The target, a bacterial PqqD family protein: MIHPFTFRVSVAPDVLFQVMGEEAVMLNLKTELYLGLDAMGTRMWLLLTESPSIQLAYDSLLEEYDVEPARLERELNEFIDKLLEQSLIELGPGELSTSGMPR

The starting design, a 92-residue minibinder: MSEKEKLKQEYIQTLLEFLILVRPGNGKPKPVEHVVRAAKEDPSEEEIEKALKEAIKMYEEAKKDSKKPGENIEKAKEKLEKLEELLKKIKQ

In silico complex, binder last:
Amino acid sequence: MIHPFTFRVSVAPDVLFQVMGEEAVMLNLKTELYLGLDAMGTRMWLLLTESPSIQLAYDSLLEEYDVEPARLERELNEFIDKLLEQSLIELGPGELSTSGMPR
Amino acid sequence: MSEKEKLKQEYIQTLLEFLILVRPGNGKPKPVEHVVRAAKEDPSEEEIEKALKEAIKMYEEAKKDSKKPGENIEKAKEKLEKLEELLKKIKQ
């Protein structure tokens, strides 16, 4: 699925996250599943969950990795789909519309 | 924090590190019923024992899925040995 990059990614409740070196694991305490991440997946998770929008995470990844923009977009959307499928994240509007332009 | 609580926390952290090392190469999520129960607040000794048995099974599966045993399999074995040591201390 193609997700609006203006959206924000949030960590779902009851998820444990542990990093070791450049790799990580997420443990979903509700579904009793775990998902391991390699180095790039770990960076994608960290940037997605710490950025105010998917677009900012994408821009950071594009600067950090030598990768085609279209390929990164596809891979990031696939990663987000996987995280949603496993109930590890939630999506929502990322903007703070109150920050200066009421009306 | 009590000594037993510290041992249980070290067990959980070691268990999570073990999971990183044995993760499937295809990036698919994997069910881990007993590992999850041991990762919750204040697990019983029985839950910790079941998690170790589950981890051993996962280790054996990871060995079979790797045609060329790697550094991760060797490190995973070390984590299992540490988990066994921690379990003995927790049960004292």
């Amino acid at each position: 699925m193609i997700h609006p990059f203006t959206f924000r990614v949030s960590v779902a409740p009851d998820v444990l996250f542990q990093v070791m070196g450049e790799e990580a694991v997420m443990l979903n305490l509700k579904t009793e599943l775990y998902l391991g991440l390699d180095a790039m997946g770990t960076r994608m998770w960290l940037l997605l969950t710490e950025s105010p929008s998917i677009q900012l995470a994408y821009d950071s990844l594009l600067e950090e990795y030598d990768v085609e923009p279209a390929r990164l977009e596809r891979e990031l959307n696939e990663f987000i789909d996987k995280l949603l499928e496993q109930s590890l994240i939630e999506l929502g509007p990322g903007e703070l519309s109150t920050s200066g332009m009421p009306r | 924090m009590s000594e037993k609580e510290k041992l249980k926390q070290e067990y959980i952290q070691t268990l999570l590190e073990f999971l990183i090392l044995v993760r499937p190469g295809n990036g698919k999520p994997k069910p881990v019923e007993h590992v999850v129960r041991a990762a919750k607040e204040d697990p019983s000794e029985e839950e910790i024992e079941k998690a170790l048995k589950e981890a051993i099974k996962m280790y054996e599966e990871a060995k079979k899925d790797s045609k060329k045993p790697g550094e991760n399999i060797e490190k995973a074995k070390e984590k299992l040995e540490k988990l066994e040591e921690l379990l003995k201390k927790i049960k004292q």

The site lay along the target's strands, where Met20, Val25, Leu27 and Tyr34 formed a hydrophobic surface flanked by Glu23 and Glu32. The binder covered it with its first two helices, and the loop between them made backbone hydrogen bonds to target Glu32 and Tyr34. All structures and binding effects here were computed, and it would take experiments to confirm them. Each mutant was built on the best design so far, called the template.

## Mutant 1: Leu19Ala and Val36Ala

Binder Leu19, in helix 1, lay against target Val25, Leu27 and Tyr34, while Val36, in helix 2, met target Leu27, Leu29 and Glu32. With both trimmed, predicted affinity fell, and the starting design remained the template. No reliable binding pose emerged, perhaps because too much hydrophobic surface had gone.

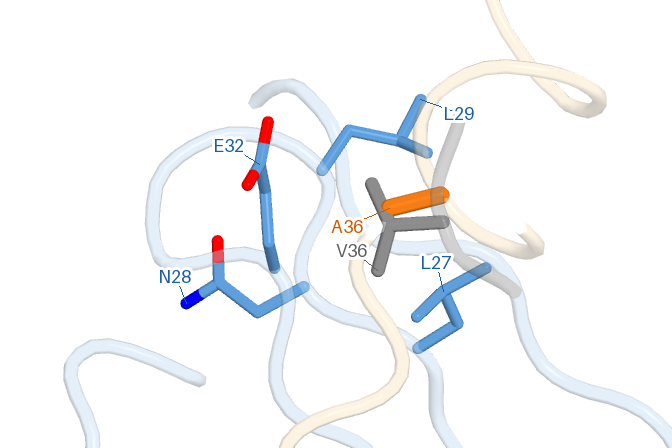
Val36Ala is shown with the old side chain gray, the new one orange, and target Leu27, Leu29 and Glu32 blue. Dashes in these pictures mark polar contacts in a single prediction; only those that persist from model to model count as bonds in the text.

## Mutant 2: Lys30Val and Pro31Gln

In the binder's loop, Lys30 paired backbones with target Tyr34, and Pro31 rested on target Leu33. The mutant was predicted to bind more tightly and became the template. Those contacts survived, and new hydrogen bonds joined Gln31 to the target's Glu32 backbone and the binder's Leu19 backbone to target Tyr34. Both new residues may suit a strand-like loop, but neither was tested alone.

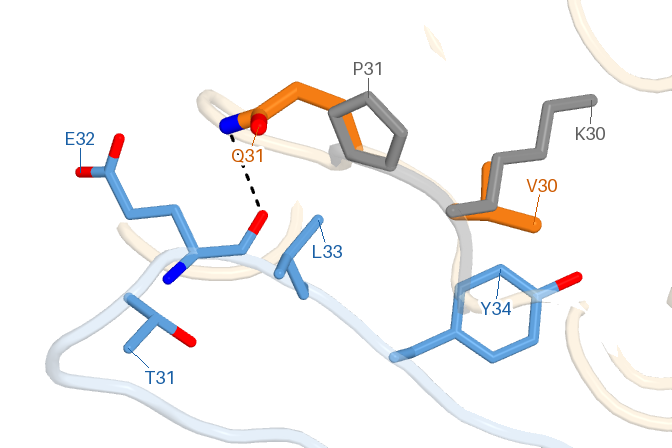
Lys30Val and Pro31Gln appear beside target Glu32, Leu33 and Tyr34.

## Mutant 3: Val36Ala

Binder Val36, touching target Leu27, Leu29 and Glu32, was now shortened by itself. Predicted affinity rose, and the replacement was kept. Of those contacts, Ala36 retained only Glu32, so extra packing there was not the reason; a smaller residue may have let helix 2 settle better. This also suggested that Leu19Ala had been the liability in the first mutant.

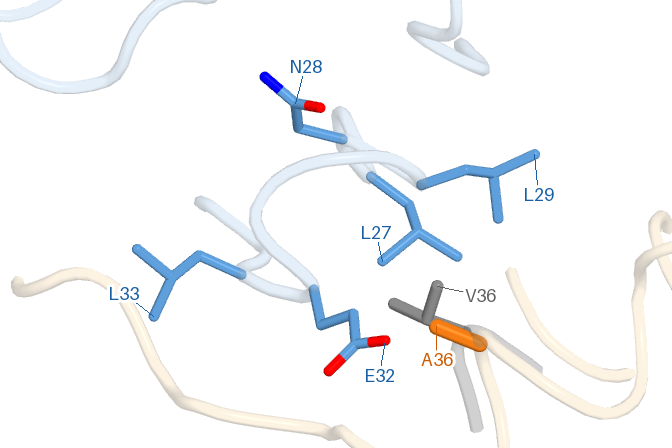
Val36Ala is drawn with target Leu27, Leu29, Glu32 and Leu33.

## Mutant 4: Ala39Ile

Ala39, in binder helix 2, only grazed target Leu29. The isoleucine version was predicted to bind more weakly and was dropped. Ile39 reached target Leu16, Leu27 and Leu29, but binder Leu16 lost target Val25 and Leu27, as though the added bulk had displaced existing packing.

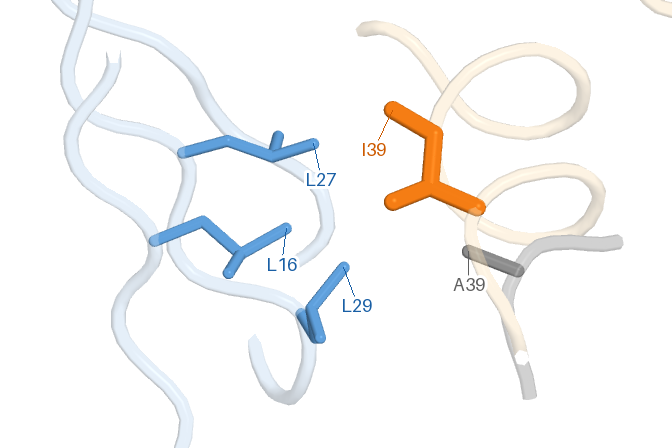
Ala39Ile is shown near target Leu16, Leu27 and Leu29.

## Mutant 5: Leu19Asn and Arg23Val

Binder Leu19 and the loop's Arg23 both touched target Tyr34, and Arg23 also formed a salt bridge with target Glu23. Predicted affinity fell sharply, leaving the template in place. Asn19 hydrogen-bonded to Tyr34, but Val23 hardly reached the target. Losing the salt bridge or putting an amide on a hydrophobic patch could each have contributed.

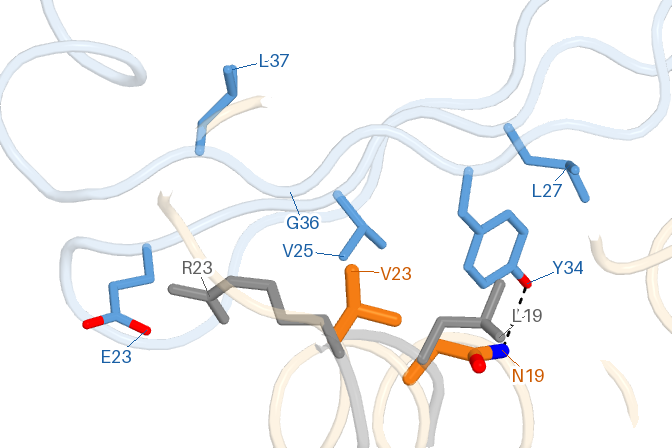
Leu19Asn and Arg23Val appear with target Glu23, Val25, Tyr34 and Gly36.

## Mutant 6: Glu33Tyr

Glu33, in binder helix 2, sat near the like charge of target Glu32. Replacing it left predicted affinity about the same, and the template stood. Tyr33 leaned on Glu32, so the repulsion it removed had probably cost little.

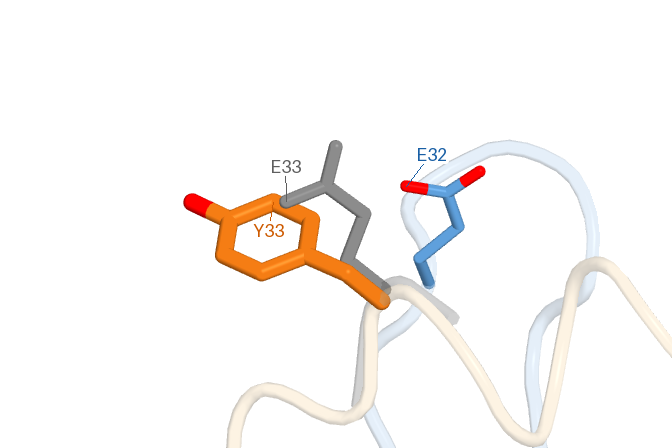
Glu33Tyr is shown beside target Glu32.

## Mutant 7: Val32Lys and Arg37Pro

The binder's loop residue Val32 paired backbones with target Glu32 and touched target Tyr34; Arg37, in helix 2, formed a salt bridge with that glutamate. This mutant was predicted to bind far more weakly and was discarded. It could not be placed confidently on the target. Proline cannot make the salt bridge and may have distorted the helix, while lysine brought charge to a hydrophobic position.

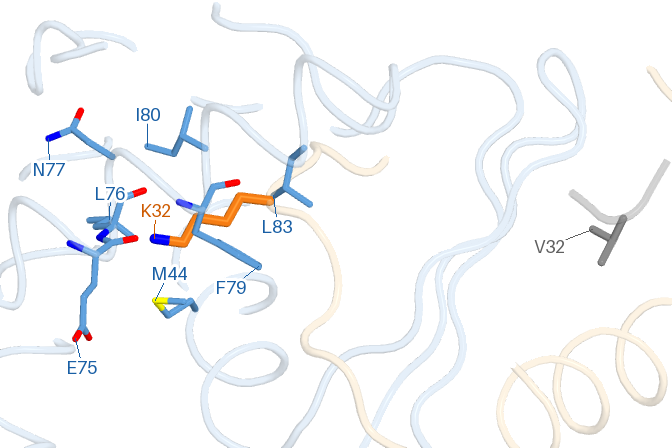
Val32Lys, overlaid on the template's pose, is drawn with target Met44, Phe79 and Leu83.

## Mutant 8: Ile12Thr and Lys82Glu

Binder Ile12, in helix 1, contacted target Leu16, whereas binder Lys82, in helix 4, had no lasting target contact. Predicted affinity rose, and both replacements entered the template. Thr12 merely brushed Leu16 and Glu82 stayed off the interface, but binder Leu19 regained target Val25 and binder Met58 regained target Tyr34. The benefit may have been indirect and could have come from either replacement.

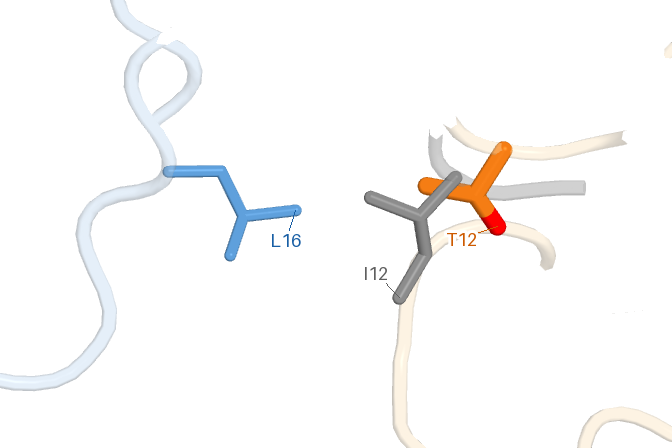
Ile12Thr appears next to target Leu16.

## Mutant 9: Thr12Leu and Met58Leu

Binder Thr12 skimmed target Leu16, and Met58, in helix 3, lay against target Tyr34. Predicted affinity scarcely moved, so neither replacement was kept. Leu12 made fuller contact with Leu16 while Leu58 lost the target. The effects may have cancelled, or both may have been small.

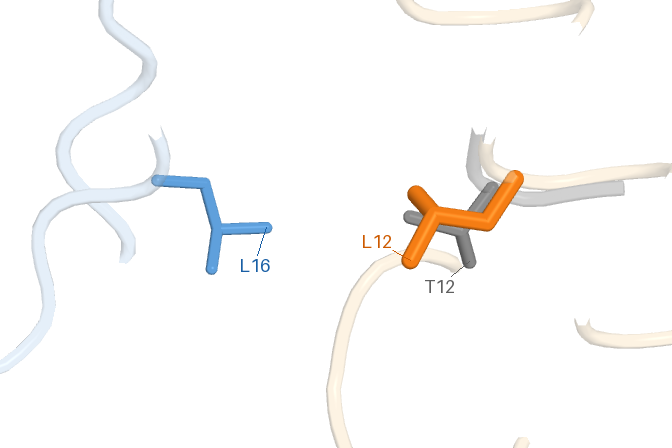
Thr12Leu is shown with target Leu16.

## Mutant 10: Gly27Gln and Ala39Ile

The backbone of Gly27, in the binder's loop, hydrogen-bonded to target Lys82, and binder Ala39 lightly touched target Leu16, Leu27 and Leu29. A large fall in predicted affinity ruled the pair out. The hydrogen bond disappeared, and Ile39 again pressed on those leucines. Ala39Ile had already been unfavorable alone, and losing glycine's backbone freedom may have added to the cost.

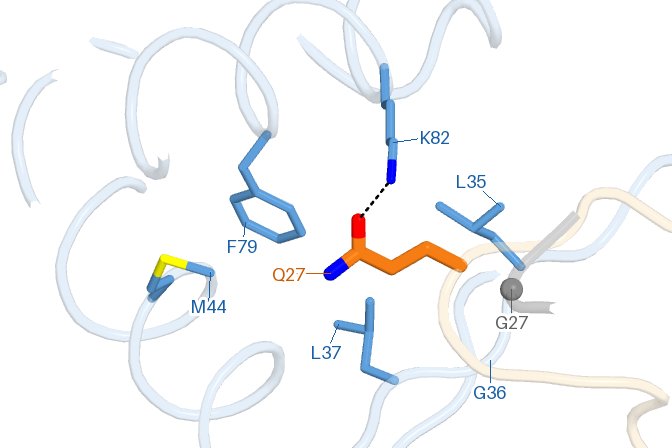
Gly27Gln is drawn among target Leu35, Gly36, Leu37 and Lys82.

## Mutant 11: Glu61Ala

Glu61, in binder helix 3, made no persistent contact with the target. The mutant was predicted to bind about as tightly as the template, which was retained. Ala61 made none either, which probably explained the indifference.

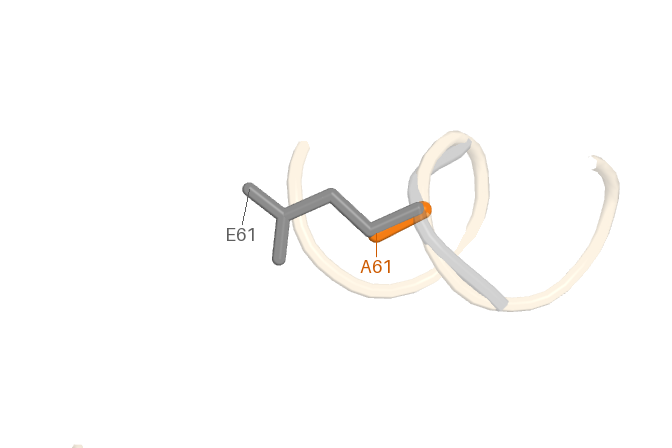
Glu61Ala is shown with no target residue close enough to draw.

## Mutant 12: Ala36Ile

In the template, binder Ala36 sat against target Leu27 and Glu32. Predicted affinity fell steeply with isoleucine, so alanine stayed. Ile36 added target Leu29, but binder Leu19 lost target Val25 and binder Gly27 lost its bond to target Lys82. Since alanine had also beaten valine, this spot seemed too tight for branched side chains.

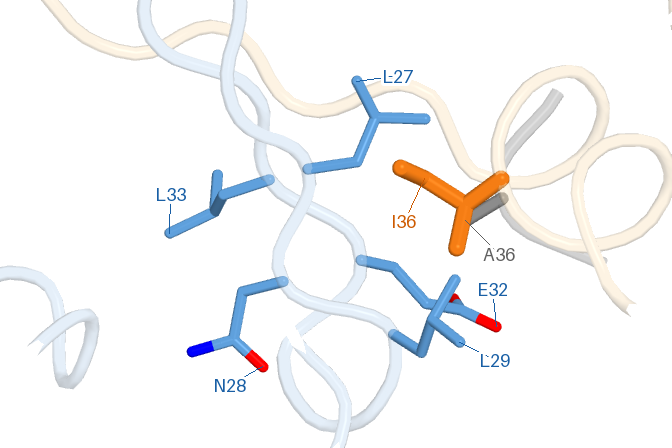
Ala36Ile appears with target Leu27, Leu29 and Glu32.

## Mutant 13: Leu16Val

From helix 1, binder Leu16 reached target Leu16, Gln18, Val25 and Leu27. The valine mutant was predicted to bind much more weakly and was set aside. Val16 held only Gln18 and was probably too short to reach the hydrophobic residues.

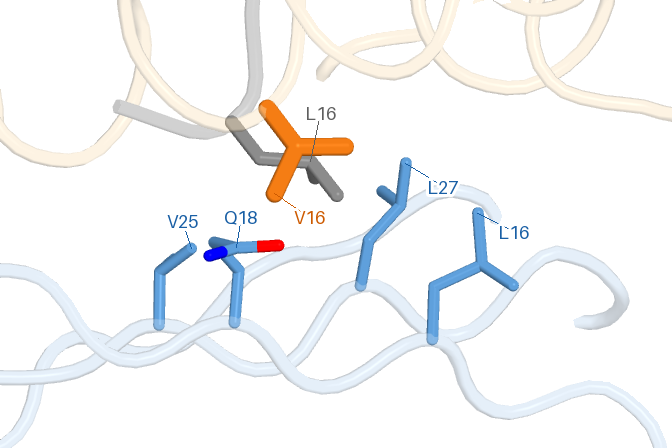
Binder Leu16Val is shown facing target Leu16, Gln18, Val25 and Leu27.

## Mutant 14: Glu17Gln and Val32Leu

Binder Glu17, in helix 1, touched target Met20, and binder Val32 engaged target Glu32 and Tyr34. Predicted affinity fell a long way, and the template was unchanged. Both new residues kept those contacts, so nothing local explained it. Binder Arg23 did lose its salt bridge to target Glu23, possibly through a shift in the loop.

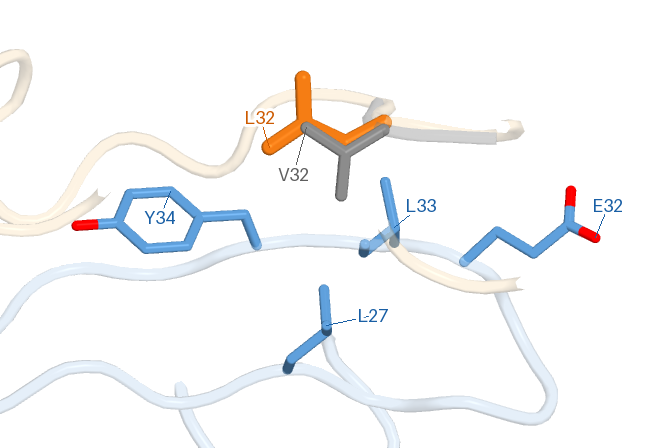
Val32Leu is drawn beside target Leu27, Glu32 and Tyr34.

## Mutant 15: Val30Ile and Val35Lys

Binder Val30 paired backbones with target Tyr34, while Val35, in helix 2, just reached target Leu27. The mutant, predicted to bind far more weakly, was not carried forward. It gave no dependable pose from which to read contacts. A lysine near the hydrophobic patch was a plausible cause, though Val30Ile could not be excluded.

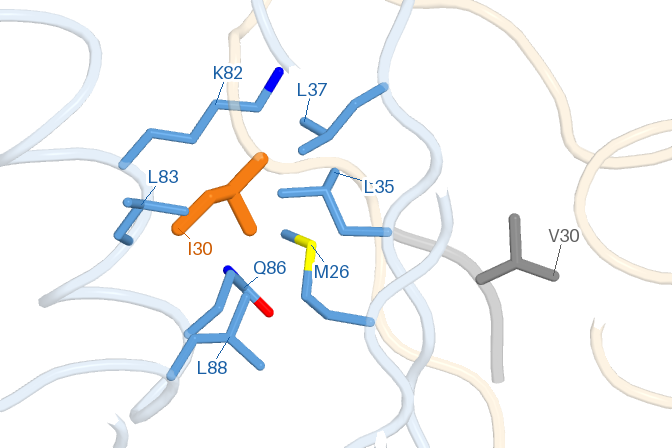
Val30Ile, overlaid on the template's pose, appears with target Leu35, Lys82 and Gln86.

## Mutant 16: Leu16Asn

Binder Leu16, nestled among target Leu16, Gln18, Val25 and Leu27, was exchanged for a polar residue of similar shape. Predicted affinity fell heavily, and leucine was retained. Like valine, Asn16 kept only Gln18, suggesting that the position needed both reach and hydrophobicity.

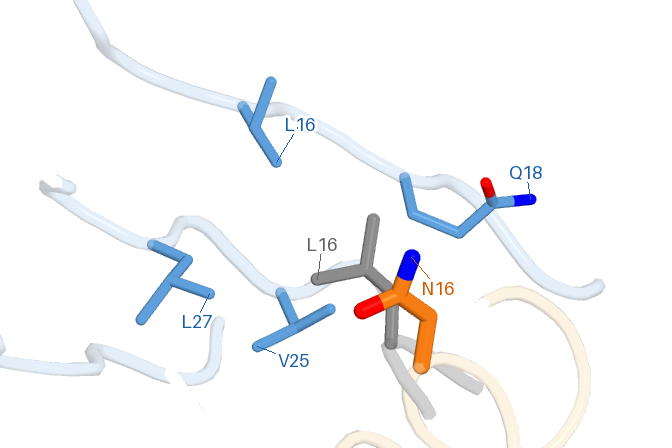
Binder Leu16Asn is shown with target Leu16, Gln18, Val25 and Leu27.

## What the target wanted

The best design was mutant 8, carrying Ile12Thr, Lys30Val, Pro31Gln, Val36Ala and Lys82Glu. It was predicted to bind far more tightly than the start, with a confidently modelled interface.

Its sequence: MSEKEKLKQEYTQTLLEFLILVRPGNGKPVQVEHVARAAKEDPSEEEIEKALKEAIKMYEEAKKDSKKPGENIEKAKEKLEELEELLKKIKQ

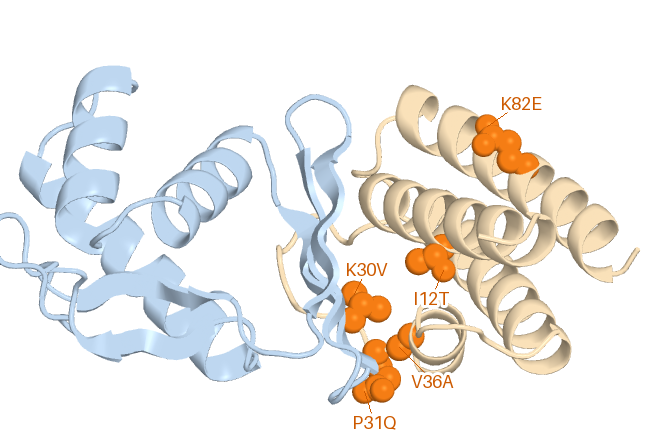
The final complex is shown with the target pale blue, the binder pale orange, and side chains that differ from the start as orange spheres.

The predictions favored a hydrophobic face on binder helix 1, with Leu16 reaching target Val25 and Leu27, Leu19 on target Tyr34, and the untested Ile20 and Leu21 on target Met20. In the binder's loop they favored Val30, Gln31 and Val32 hydrogen-bonded along the target's Glu32 to Tyr34 strand, together with Gly27. Binder Arg23 and Arg37 supplied salt bridges to target Glu23 and Glu32. The evidence for Leu19, the loop and the arginines came only from paired replacements.

On helix 2, the predictions favored alanine at binder positions 36 and 39, where isoleucine gained local contacts but cost others elsewhere. They disfavored a shorter or polar residue at 16 and, less certainly, lysine at 32 or 35 and proline at 37. Binder positions 33 and 61 tolerated the replacements tried.